# Side-chain replacements in a minibinder against RecR

The target is the bacterial recombination protein RecR: MHLPKPLQSLKDSFESLPGIGPKTAERLTFHLLRVPQERLDTFADSVSALKQTKICKICKNVGEDEICEVCADPKRDKEKICVVESPLDVLALEKSGYNGLYHVLHGAINPIAGIGPEELFIEDLLSRIKKWGSTLSGTTPYELDKLEIILATNPDLEGEATAMYIKNKLEKCGSTLIRISRIGRGLPTGGDLEYADETTLKRAMEGRTSA

The starting design is a 73-residue minibinder: QTRKERKLMKLIEYAKQVLDLLKEYLDDDDDDDDDEKRKFYKEMYKYYKKQLKIVKKKYKRYRRRRRRRRRRQ

Folding the sequences together gives this model.
């Protein structure tokens, strides 16, 4: 059956989203056909407004400003940087009571998918850490030993390998003083941090181990 | 040489690096290690060995195509 062009275009757009199959895309499309025009306009405006979001120039999280609320918050523990795959992971960890800073990679390394380290905000992380340890007179070892890097990529094949890669790159930067930890057990293997409840995440953070 | 060739080489290098790190861990026969973690790392090793093989094939295929175009010029 041939759908009218506007319906087919919208169905195709929904189908492009992860976890949405052809049947769900069709149902969503026909639902939107029935809503009042004002709600349809609001939906379209919300999608269009996404390009007004900014990437924090420090941690690469999404936000409204060039420096996100977390990085701008003077009450945060600036000696902890939690490295996550996505902005959704930040939302989950905020519920866990974590009070440090973040760094968002926007993915995990996947060679078959063509996603290498350069496709992610890994070099930005390395630069950020190098800057953190630098002073006008140069880097001192005791300043670096105050910083903890918590590798909180997902506990799956890509996330673990990405964590191993980042750890190796940090160690090759010549500083053995940076504390590097990996988010602890309590998270299901193959699970995403974004779907874990706050108690599970809190325990995983408290049980983090030396990486 | 090209951006695509460099990208494929970097993906090969990444996969090799992960395999080297996993081999170091797995060759260290420390009985204090979590059995579940060792099992997962063995799974990762098999996975990244396959990844390396696939990316190497893509690289070889790409280089053959570039060589044929160069000869025609």
């Amino acid at each position: 059956m041939h759908l009218p062009k506007p319906l087919q275009s919208l169905k195709d757009s929904f189908e492009s989203l992860p976890g949405i199959g052809p049947k769900t895309a069709e149902r969503l499309t026909f639902h939107l056909l029935r809503v009042p025009q004002e709600r349809l306009d609001t939906f379209a405006d919300s999608v269009s407004a996404l390009k007004q979001t900014k990437i924090c120039k420090i941690c690469k999280n999404v936000g409204e400003d060039e420096i996100c609320e977390v990085c701008a918050d003077p009450k945060r523990d600036k000696e902890k940087i939690c490295v996550v795959e996505s902005p959704l992971d930040v939302l989950a960890l905020e519920k866990s009571g974590y009070n440090g800073l973040y760094h968002v990679l926007h993915g995990a390394i996947n060679p078959i998918a063509g996603i290498g380290p350069e496709e992610l905000f890994i070099e930005d992380l390395l630069s950020r850490i190098k800057k953190w340890g630098s002073t006008l007179s140069g880097t001192t070892p005791y300043e670096l030993d105050k910083l903890e890097i918590i590798l909180a990529t997902n506990p799956d094949l890509e996330g673990e390998a990405t964590a191993m890669y980042i750890k190796n790159k940090l160690e090759k930067c010549g500083s053995t003083l940076i504390r590097i930890s990996r988010i602890g057990r309590g998270l299901p293997t193959g699970g995403d941090l974004e779907y874990a409840d706050e108690t599970t995440l809190k325990r995983a953070m408290e049980g983090r181990t030396s990486a | 040489q090209t951006r695509k060739e460099r990208k494929l080489m970097k993906l090969i290098e990444y996969a090799k690096q992960v395999l080297d790190l996993l081999k170091e861990y797995l060759d260290d026969d420390d009985d204090d290690d979590d059995d579940e973690k060792r099992k997962f790392y063995k799974e990762m090793y098999k996975y990244y060995k396959k990844q390396l093989k696939i990316v190497k094939k893509k690289y070889k295929r790409y280089r053959r195509r570039r060589r044929r175009r160069r000869r025609r010029q």

Two binder helices meet a site formed mainly by target residues 109–119 and 157–168. Every residue numbered above 100 belongs to the target, and the rest belong to the binder. All structures and binding outcomes here are computational predictions, and none comes from an assay. Each variant is built on and compared with the baseline, the best design up to that point.

## The two helices across the site

Variant 1 combines K10R and Q51N. K10 grazes E118, while Q51 rests on I112 and hydrogen-bonds to its backbone. The variant is predicted to bind much less strongly than the baseline. R10 lies against E118, and the shorter N51 still touches I112 but loses the hydrogen bond. These small changes do not clearly explain so large a drop.

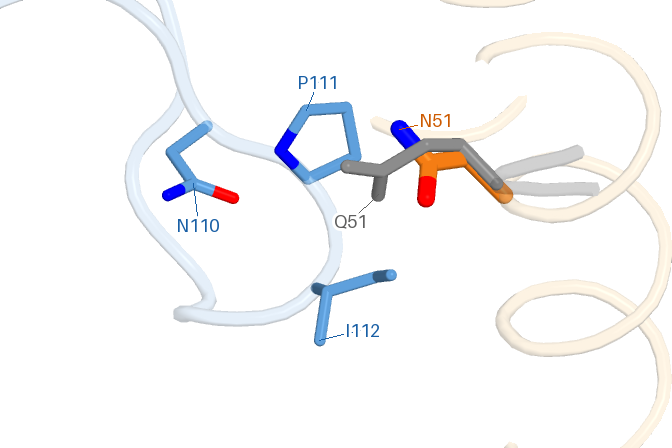
Q51N near target N110, P111 and I112, with the old side chain gray, the new one orange and target residues blue. Only one of the repeated predictions is pictured each time, with dashes for its possible hydrogen bonds; the description keeps to bonds found in a majority of the models.

Variant 2 carries Y14F and Y47K. Y14 spans I109, P111, P117 and Y165, and Y47 lies on L157 and E158, hydrogen-bonding to the latter. The modelled complex is much less tight. F14 keeps only Y165 and K47 only L157, while the F40–L157 contact and the Q51 hydrogen bond also disappear. The shrunken footprint at position 14 is a plausible cause, though it is not isolated.

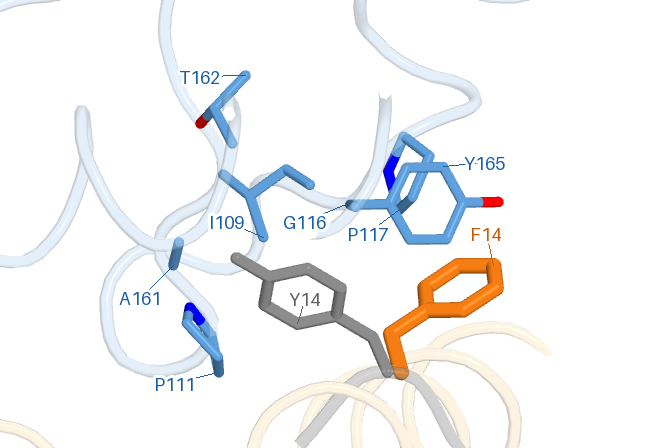
Y14F with target I109, P111, P117 and Y165.

Variant 3 introduces F40L and E43R. F40 covers D156, L157, E160 and T189, whereas E43 only brushes L157. Predicted association is favored over the baseline. L40 touches only E160, R43 grazes L157 and T189, and both the Y41–E160 hydrogen bond and the M44–L157 contact are lost. The contacts do not explain the gain, although exchanging a negative charge for a positive one may suit the acidic patch around D156 and E160. Both replacements enter the baseline.

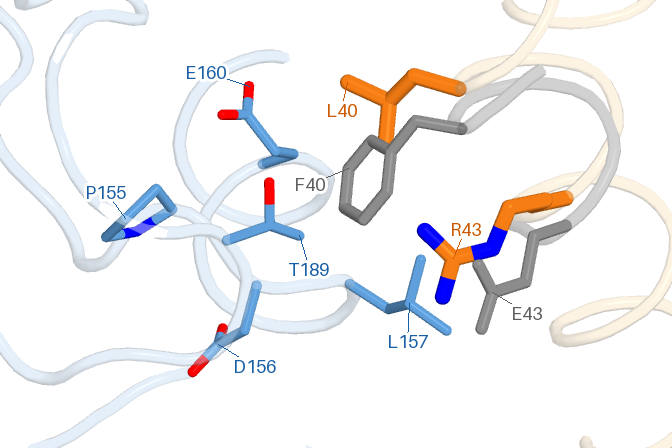
F40L and E43R with target D156, L157, E160 and T189.

Variant 4 pairs M44R with Y48F. M44 sits against E160 and A161, and Y48 against P111 and A161. Computed recognition of the target is far poorer, and no reliable binding pose emerges. A charged arginine may fit badly against the small, nonpolar A161, and phenylalanine lacks tyrosine's hydroxyl, but either explanation is conjecture.

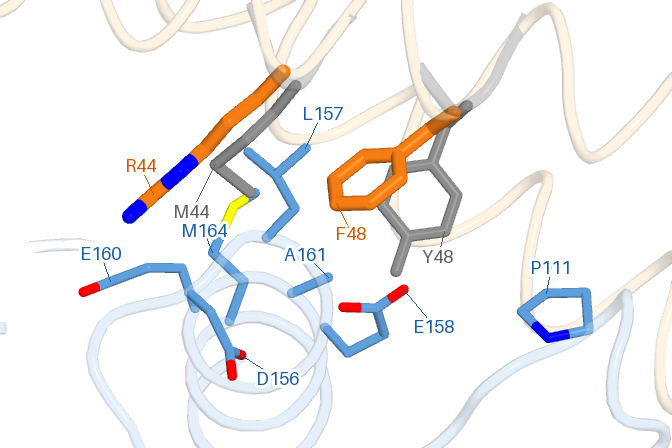
M44R and Y48F laid onto the earlier design's pose, near target P111, E160 and A161.

Variant 5 makes Y14W and R43A. Y14 contacts I109, P111, P117 and Y165, and R43 lightly touches L157 and T189. The predicted change in binding is a large decrease. W14 keeps all four partners and adds A161, while A43 only skims L157. The broader contact brings no net benefit, perhaps because the indole is too bulky or because the charge at position 43 matters.

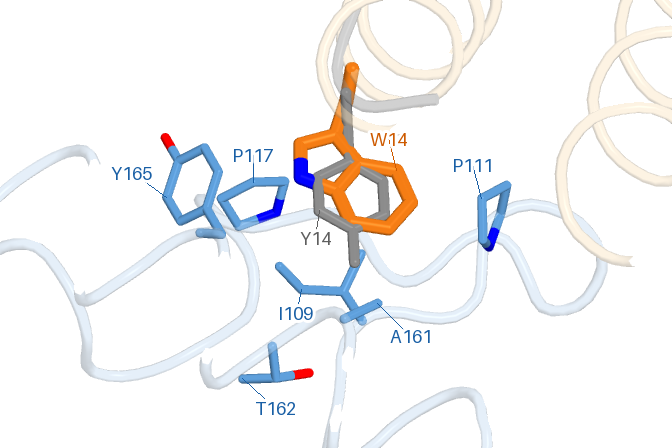
Y14W among target I109, P111, P117, A161 and Y165.

## The acidic edges and the P111 patch

Variant 6 combines K10Q, Y41R and Y47F. K10 grazes E118, Y41 now rests on M164, and Y47 contacts L157 and E158, with a hydrogen bond to E158. This variant is expected to bind much less strongly than the baseline. R41 has no stable partner, and F47 keeps only L157. Several contacts appear: Q10 hydrogen-bonds to E118, Y25 meets M164 and hydrogen-bonds to K167, and M44 regains L157. They apparently fail to offset the losses, of which the aromatic contact at position 41 may be important.

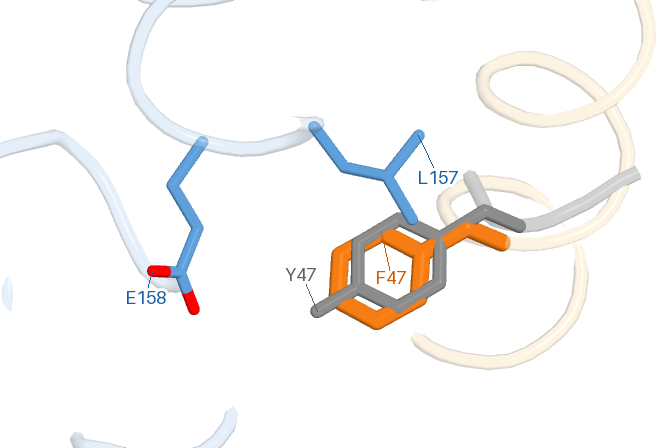
Y47F beside target L157 and E158.

Variant 7 carries K10G, A15L and Q51D. K10 brushes E118, A15 has no lasting target contact, and Q51 touches P111 and I112 and hydrogen-bonds to the I112 backbone. The complex is predicted to be tighter than the baseline. G10 makes no stable contact, L15 reaches P111, and D51 stays on I112 without the hydrogen bond. Y48 leaves P111 to lie on L157 and hydrogen-bond to the backbone of L157 and E158, while Y47 loses its packing against E158.

The added nonpolar contact with proline and the better-anchored Y48 are likely contributors, though no replacement is tested alone. The hydrogen bond from position 51, also lost in variant 1, appears dispensable in this setting. All three replacements are carried forward.

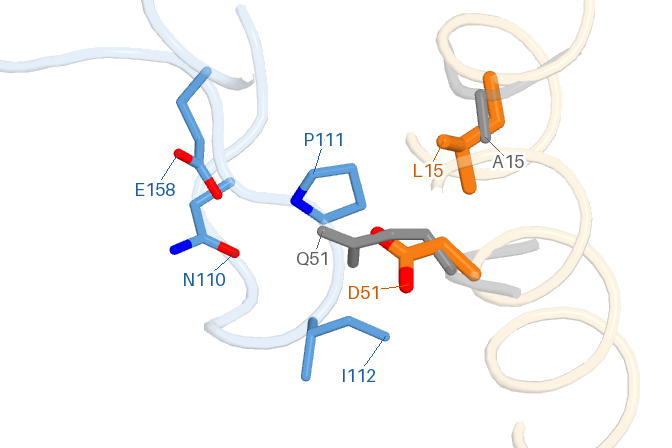
A15L and Q51D near target P111, I112 and E158.

Variant 8 introduces K7R and Q17Y. K7 lies on G114, hydrogen-bonds to its backbone and forms a salt bridge with E119, while Q17 skims Y165 and N168. Modelled association is strongly disfavored. R7 only grazes G114, E118 and E119, and Y17 settles on Y165 and K169. Y48 also loses its packing on L157 and its bond to the E158 backbone. The weakened polar contacts may account for part of the drop.

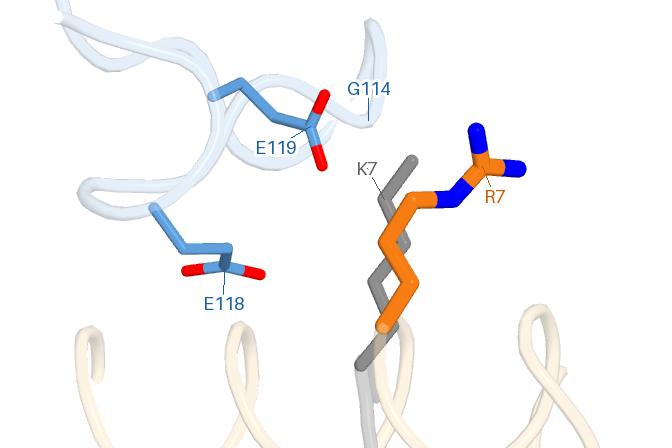
K7R with target G114, E118 and E119.

Variant 9 places K7R alongside E13R and Y47K. K7 engages G114 and E119, E13 has no consistent partner, and Y47 rests on L157. Predicted recognition is about equal to that of the baseline. R7 keeps the E119 salt bridge but not the G114 contacts, and R13 stays clear of the target. K47 retains L157 and adds a salt bridge with E158, while Y48 loses its packing on L157. The new charge pair may offset the losses, so neither K7R nor Y47K seems harmful in every context. The baseline is retained.

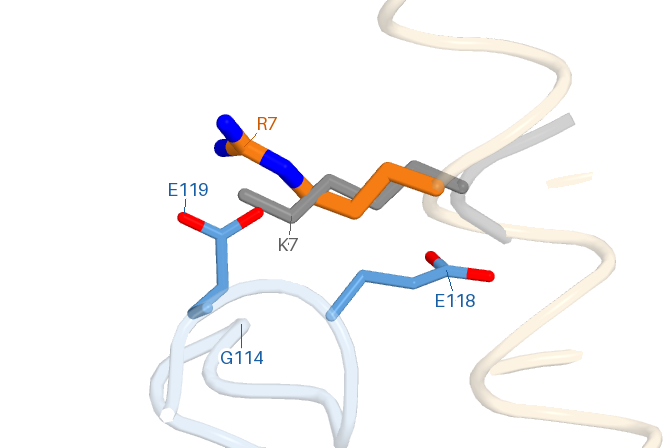
K7R near target G114, E118 and E119.

## The periphery of the interface

Variant 10 makes E36D, L40I and R43Y. E36 barely reaches R185, L40 rests on E160, and R43 brushes L157 and T189. The computed change in binding is a decrease, and the binder adopts a different pose. D36 touches Y165 and N168 and forms salt bridges with K169 and K172. I40 lies on A161, M164 and Y165, and Y43 on L157 and M164. Helix 2 thus takes over surface previously held by helix 1, an arrangement that appears less favorable despite its new salt bridges.

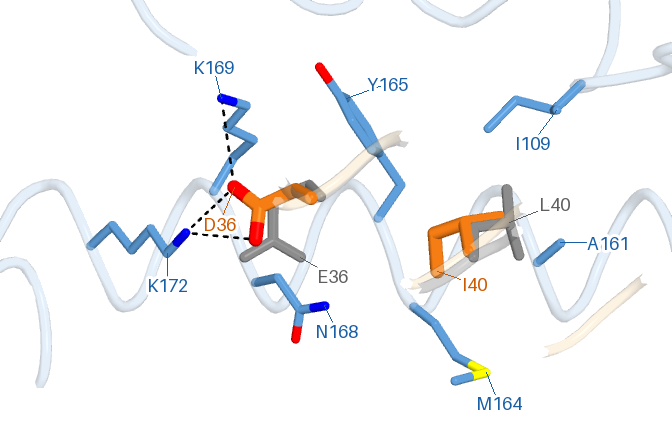
E36D and L40I, with the old binder laid onto the new pose, near target A161, M164, Y165, K169 and K172.

Variant 11 pairs E13R with K58R. E13 has no regular target contact, and K58 now only grazes I112. The variant is predicted to bind about as strongly as the baseline. R13 again finds no partner, while R58 hydrogen-bonds to the I112 backbone. A bond at this edge of the interface may add little because it competes with water. Neither replacement is kept.

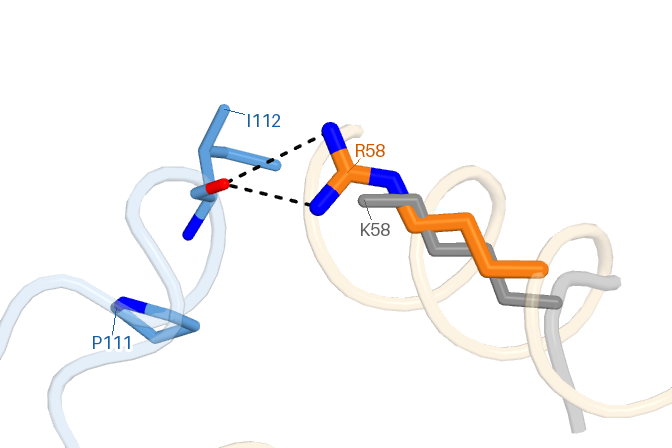
K58R beside target P111 and I112.

Variant 12 combines Q17Y and K50A. Q17 lightly touches Y165 and N168, and K50 has no persistent partner. The modelled complex is less tight than the baseline. Y17 presses against Y165 and N168, while A50 remains out of contact. The contacts do not explain the decline, but both variants containing Y17 lose ground, which suggests that a large ring is unhelpful here.

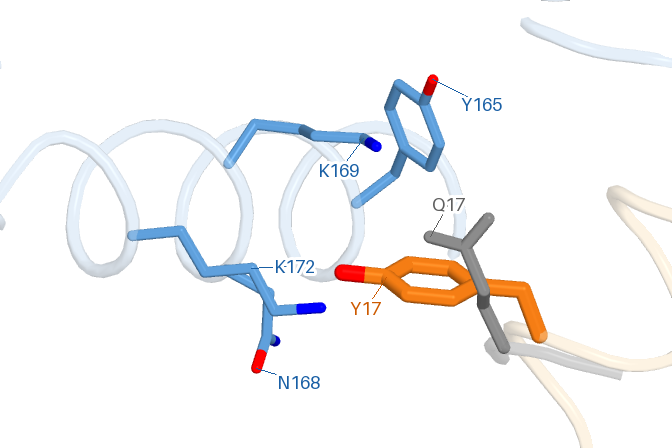
Q17Y with target Y165, N168, K169 and K172.

## The center of the interface and its flanks

Variant 13 carries D34Y and Y48S. D34, in a binder loop, skims R185. Y48 lies on L157 and A161 and hydrogen-bonds to the backbone of L157 and E158. Predicted association is disfavored relative to the baseline. Neither new residue holds a target contact, although L11 gains one with G116. Serine keeps a hydroxyl but is probably too short to reach the backbone or fill the space left by the ring.

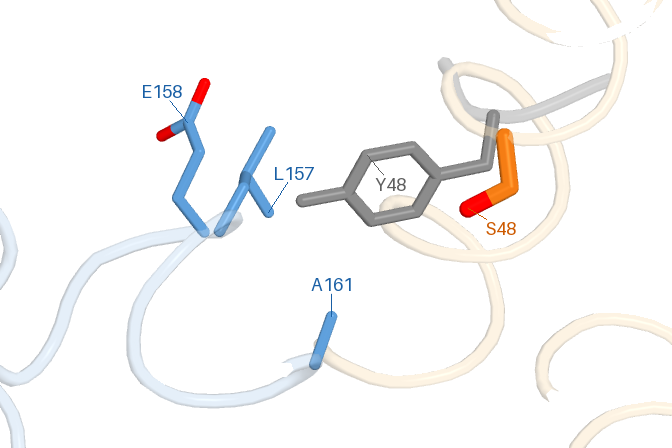
Y48S near target L157, E158 and A161.

Variant 14 introduces L11V, L15V and L21M. L11 rests on P111 and G114, L15 on P111, and L21 on M164 and N168. Computed recognition is far poorer than in the baseline. All three positions keep their partners, and M21 adds Y165, but K7 loses its hold on G114 and Y48 its packing on L157. Valine is shorter than leucine and less suited to a helix, so the two valines may disturb how helix 1 seats.

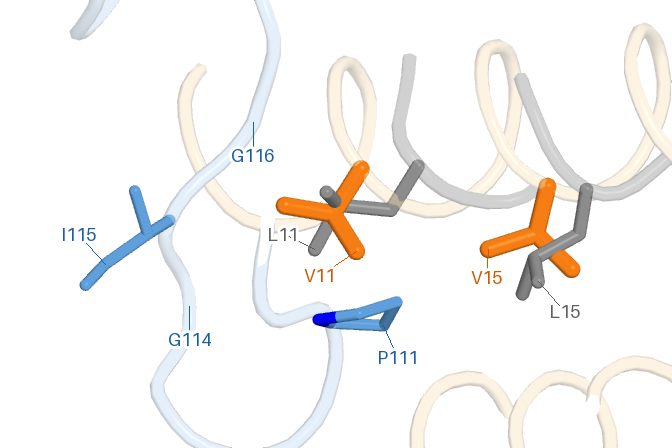
L11V and L15V with target P111, G114, I115 and G116.

Variant 15 makes Y41V, I54V and K58Y. Y41 lies on M164, I54 lies on I112, and K58 brushes I112. The predicted change in binding is a large decrease, with no dependable pose. Smaller side chains at positions 41 and 54 could weaken nonpolar contacts at both ends of the site, though the tyrosine at 58 may also contribute.

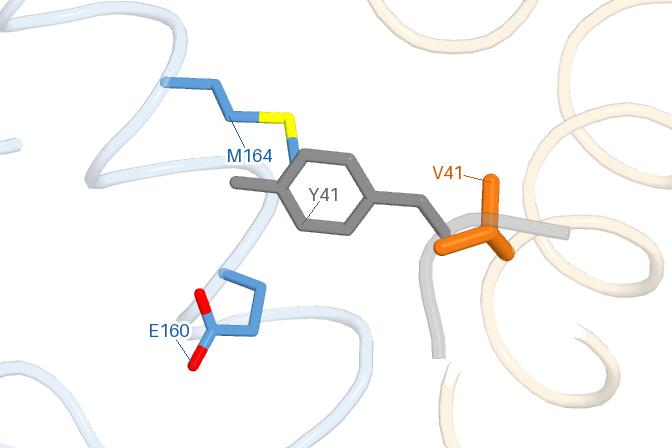
Y41V near target E160 and M164.

Variant 16 combines K7N, L11V and M44Y. K7 engages G114 and E119, L11 covers P111 and G114, and M44 sits against E160 and A161. The variant is expected to bind much less strongly, and its placement on the target is uncertain. Asparagine cannot form the E119 salt bridge, valine shortens the side chain at 11, and a rigid ring may not fit where flexible methionine does. Their separate effects are unresolved.

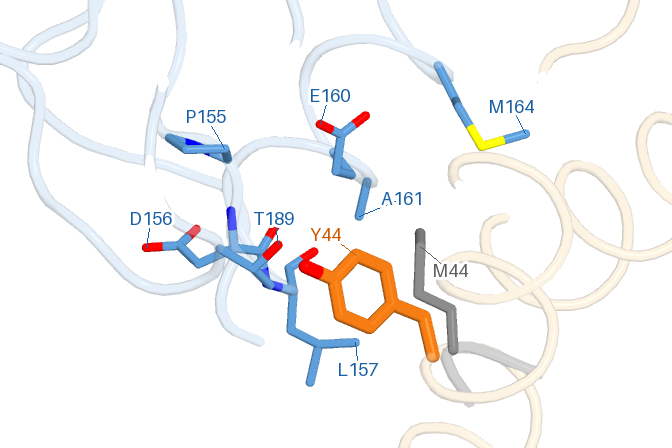
M44Y with target L157, E160, A161 and M164.

Variant 17 carries K7A, D51Y and I54R. K7 contacts G114 and E119, while D51 and I54 both rest on I112. The complex is predicted to be far less tight, and no trustworthy pose is found. Alanine removes the charged anchor at 7, and two large side chains may crowd I112, although neither effect can be confirmed.

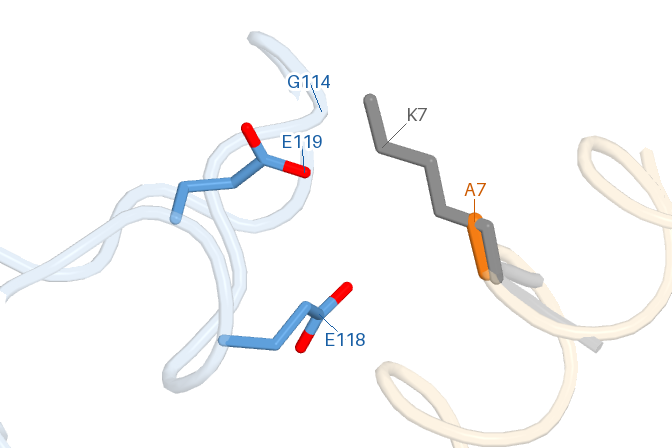
K7A laid onto the earlier design's pose, near target G114, E118 and E119.

## What the predictions favor at this site

The best design is variant 7, which differs from the start by K10G, A15L, F40L, E43R and Q51D. Its interface is modelled with confidence, and its predicted binding is much stronger than that of the starting design.

Its sequence is: QTRKERKLMGLIEYLKQVLDLLKEYLDDDDDDDDDEKRKLYKRMYKYYKKDLKIVKKKYKRYRRRRRRRRRRQ

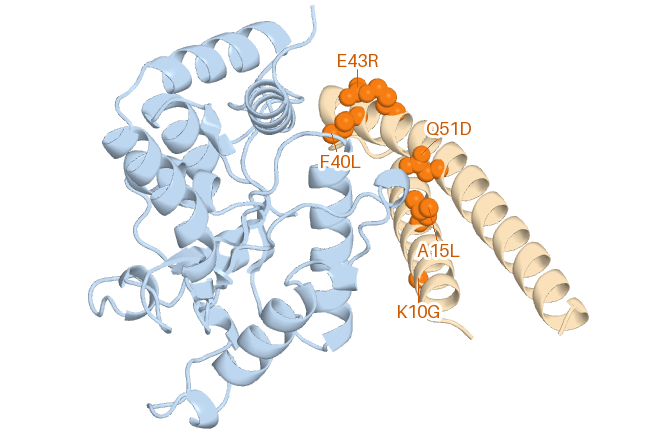
The whole final complex, with the target pale blue, the binder pale orange and side chains that differ from the start as orange spheres.

Because every variant combines replacements, preferences at single positions remain inferences. The predictions favor nonpolar cover over P111 and I112, supplied by L11, L15, I54 and V55, with tyrosine at 14 bridging I109, P111 and Y165. Along the target helix bearing A161 and M164, the design places V18, L21, L22, Y41 and a flexible M44. Tyrosine at 48 offers both a ring for L157 and A161 and a hydroxyl able to reach the target backbone.

At the acidic edges, the predictions favor a long, positive side chain at 7, preferably lysine, which engages both G114 and E119. Leucine at 40 with arginine at 43 is favored as a pair. Position 47 can accept tyrosine or, in one context, lysine, and positions 10 and 13 need no target contact.

The combinations to avoid are those that shorten the leucines at 11 and 15, replace the tyrosines at 14, 41 or 48, put arginine or tyrosine at 44, add a ring at 17, or crowd I112. Extra contacts alone are a poor guide to predicted binding, particularly when they come with a shifted pose or the loss of existing anchors.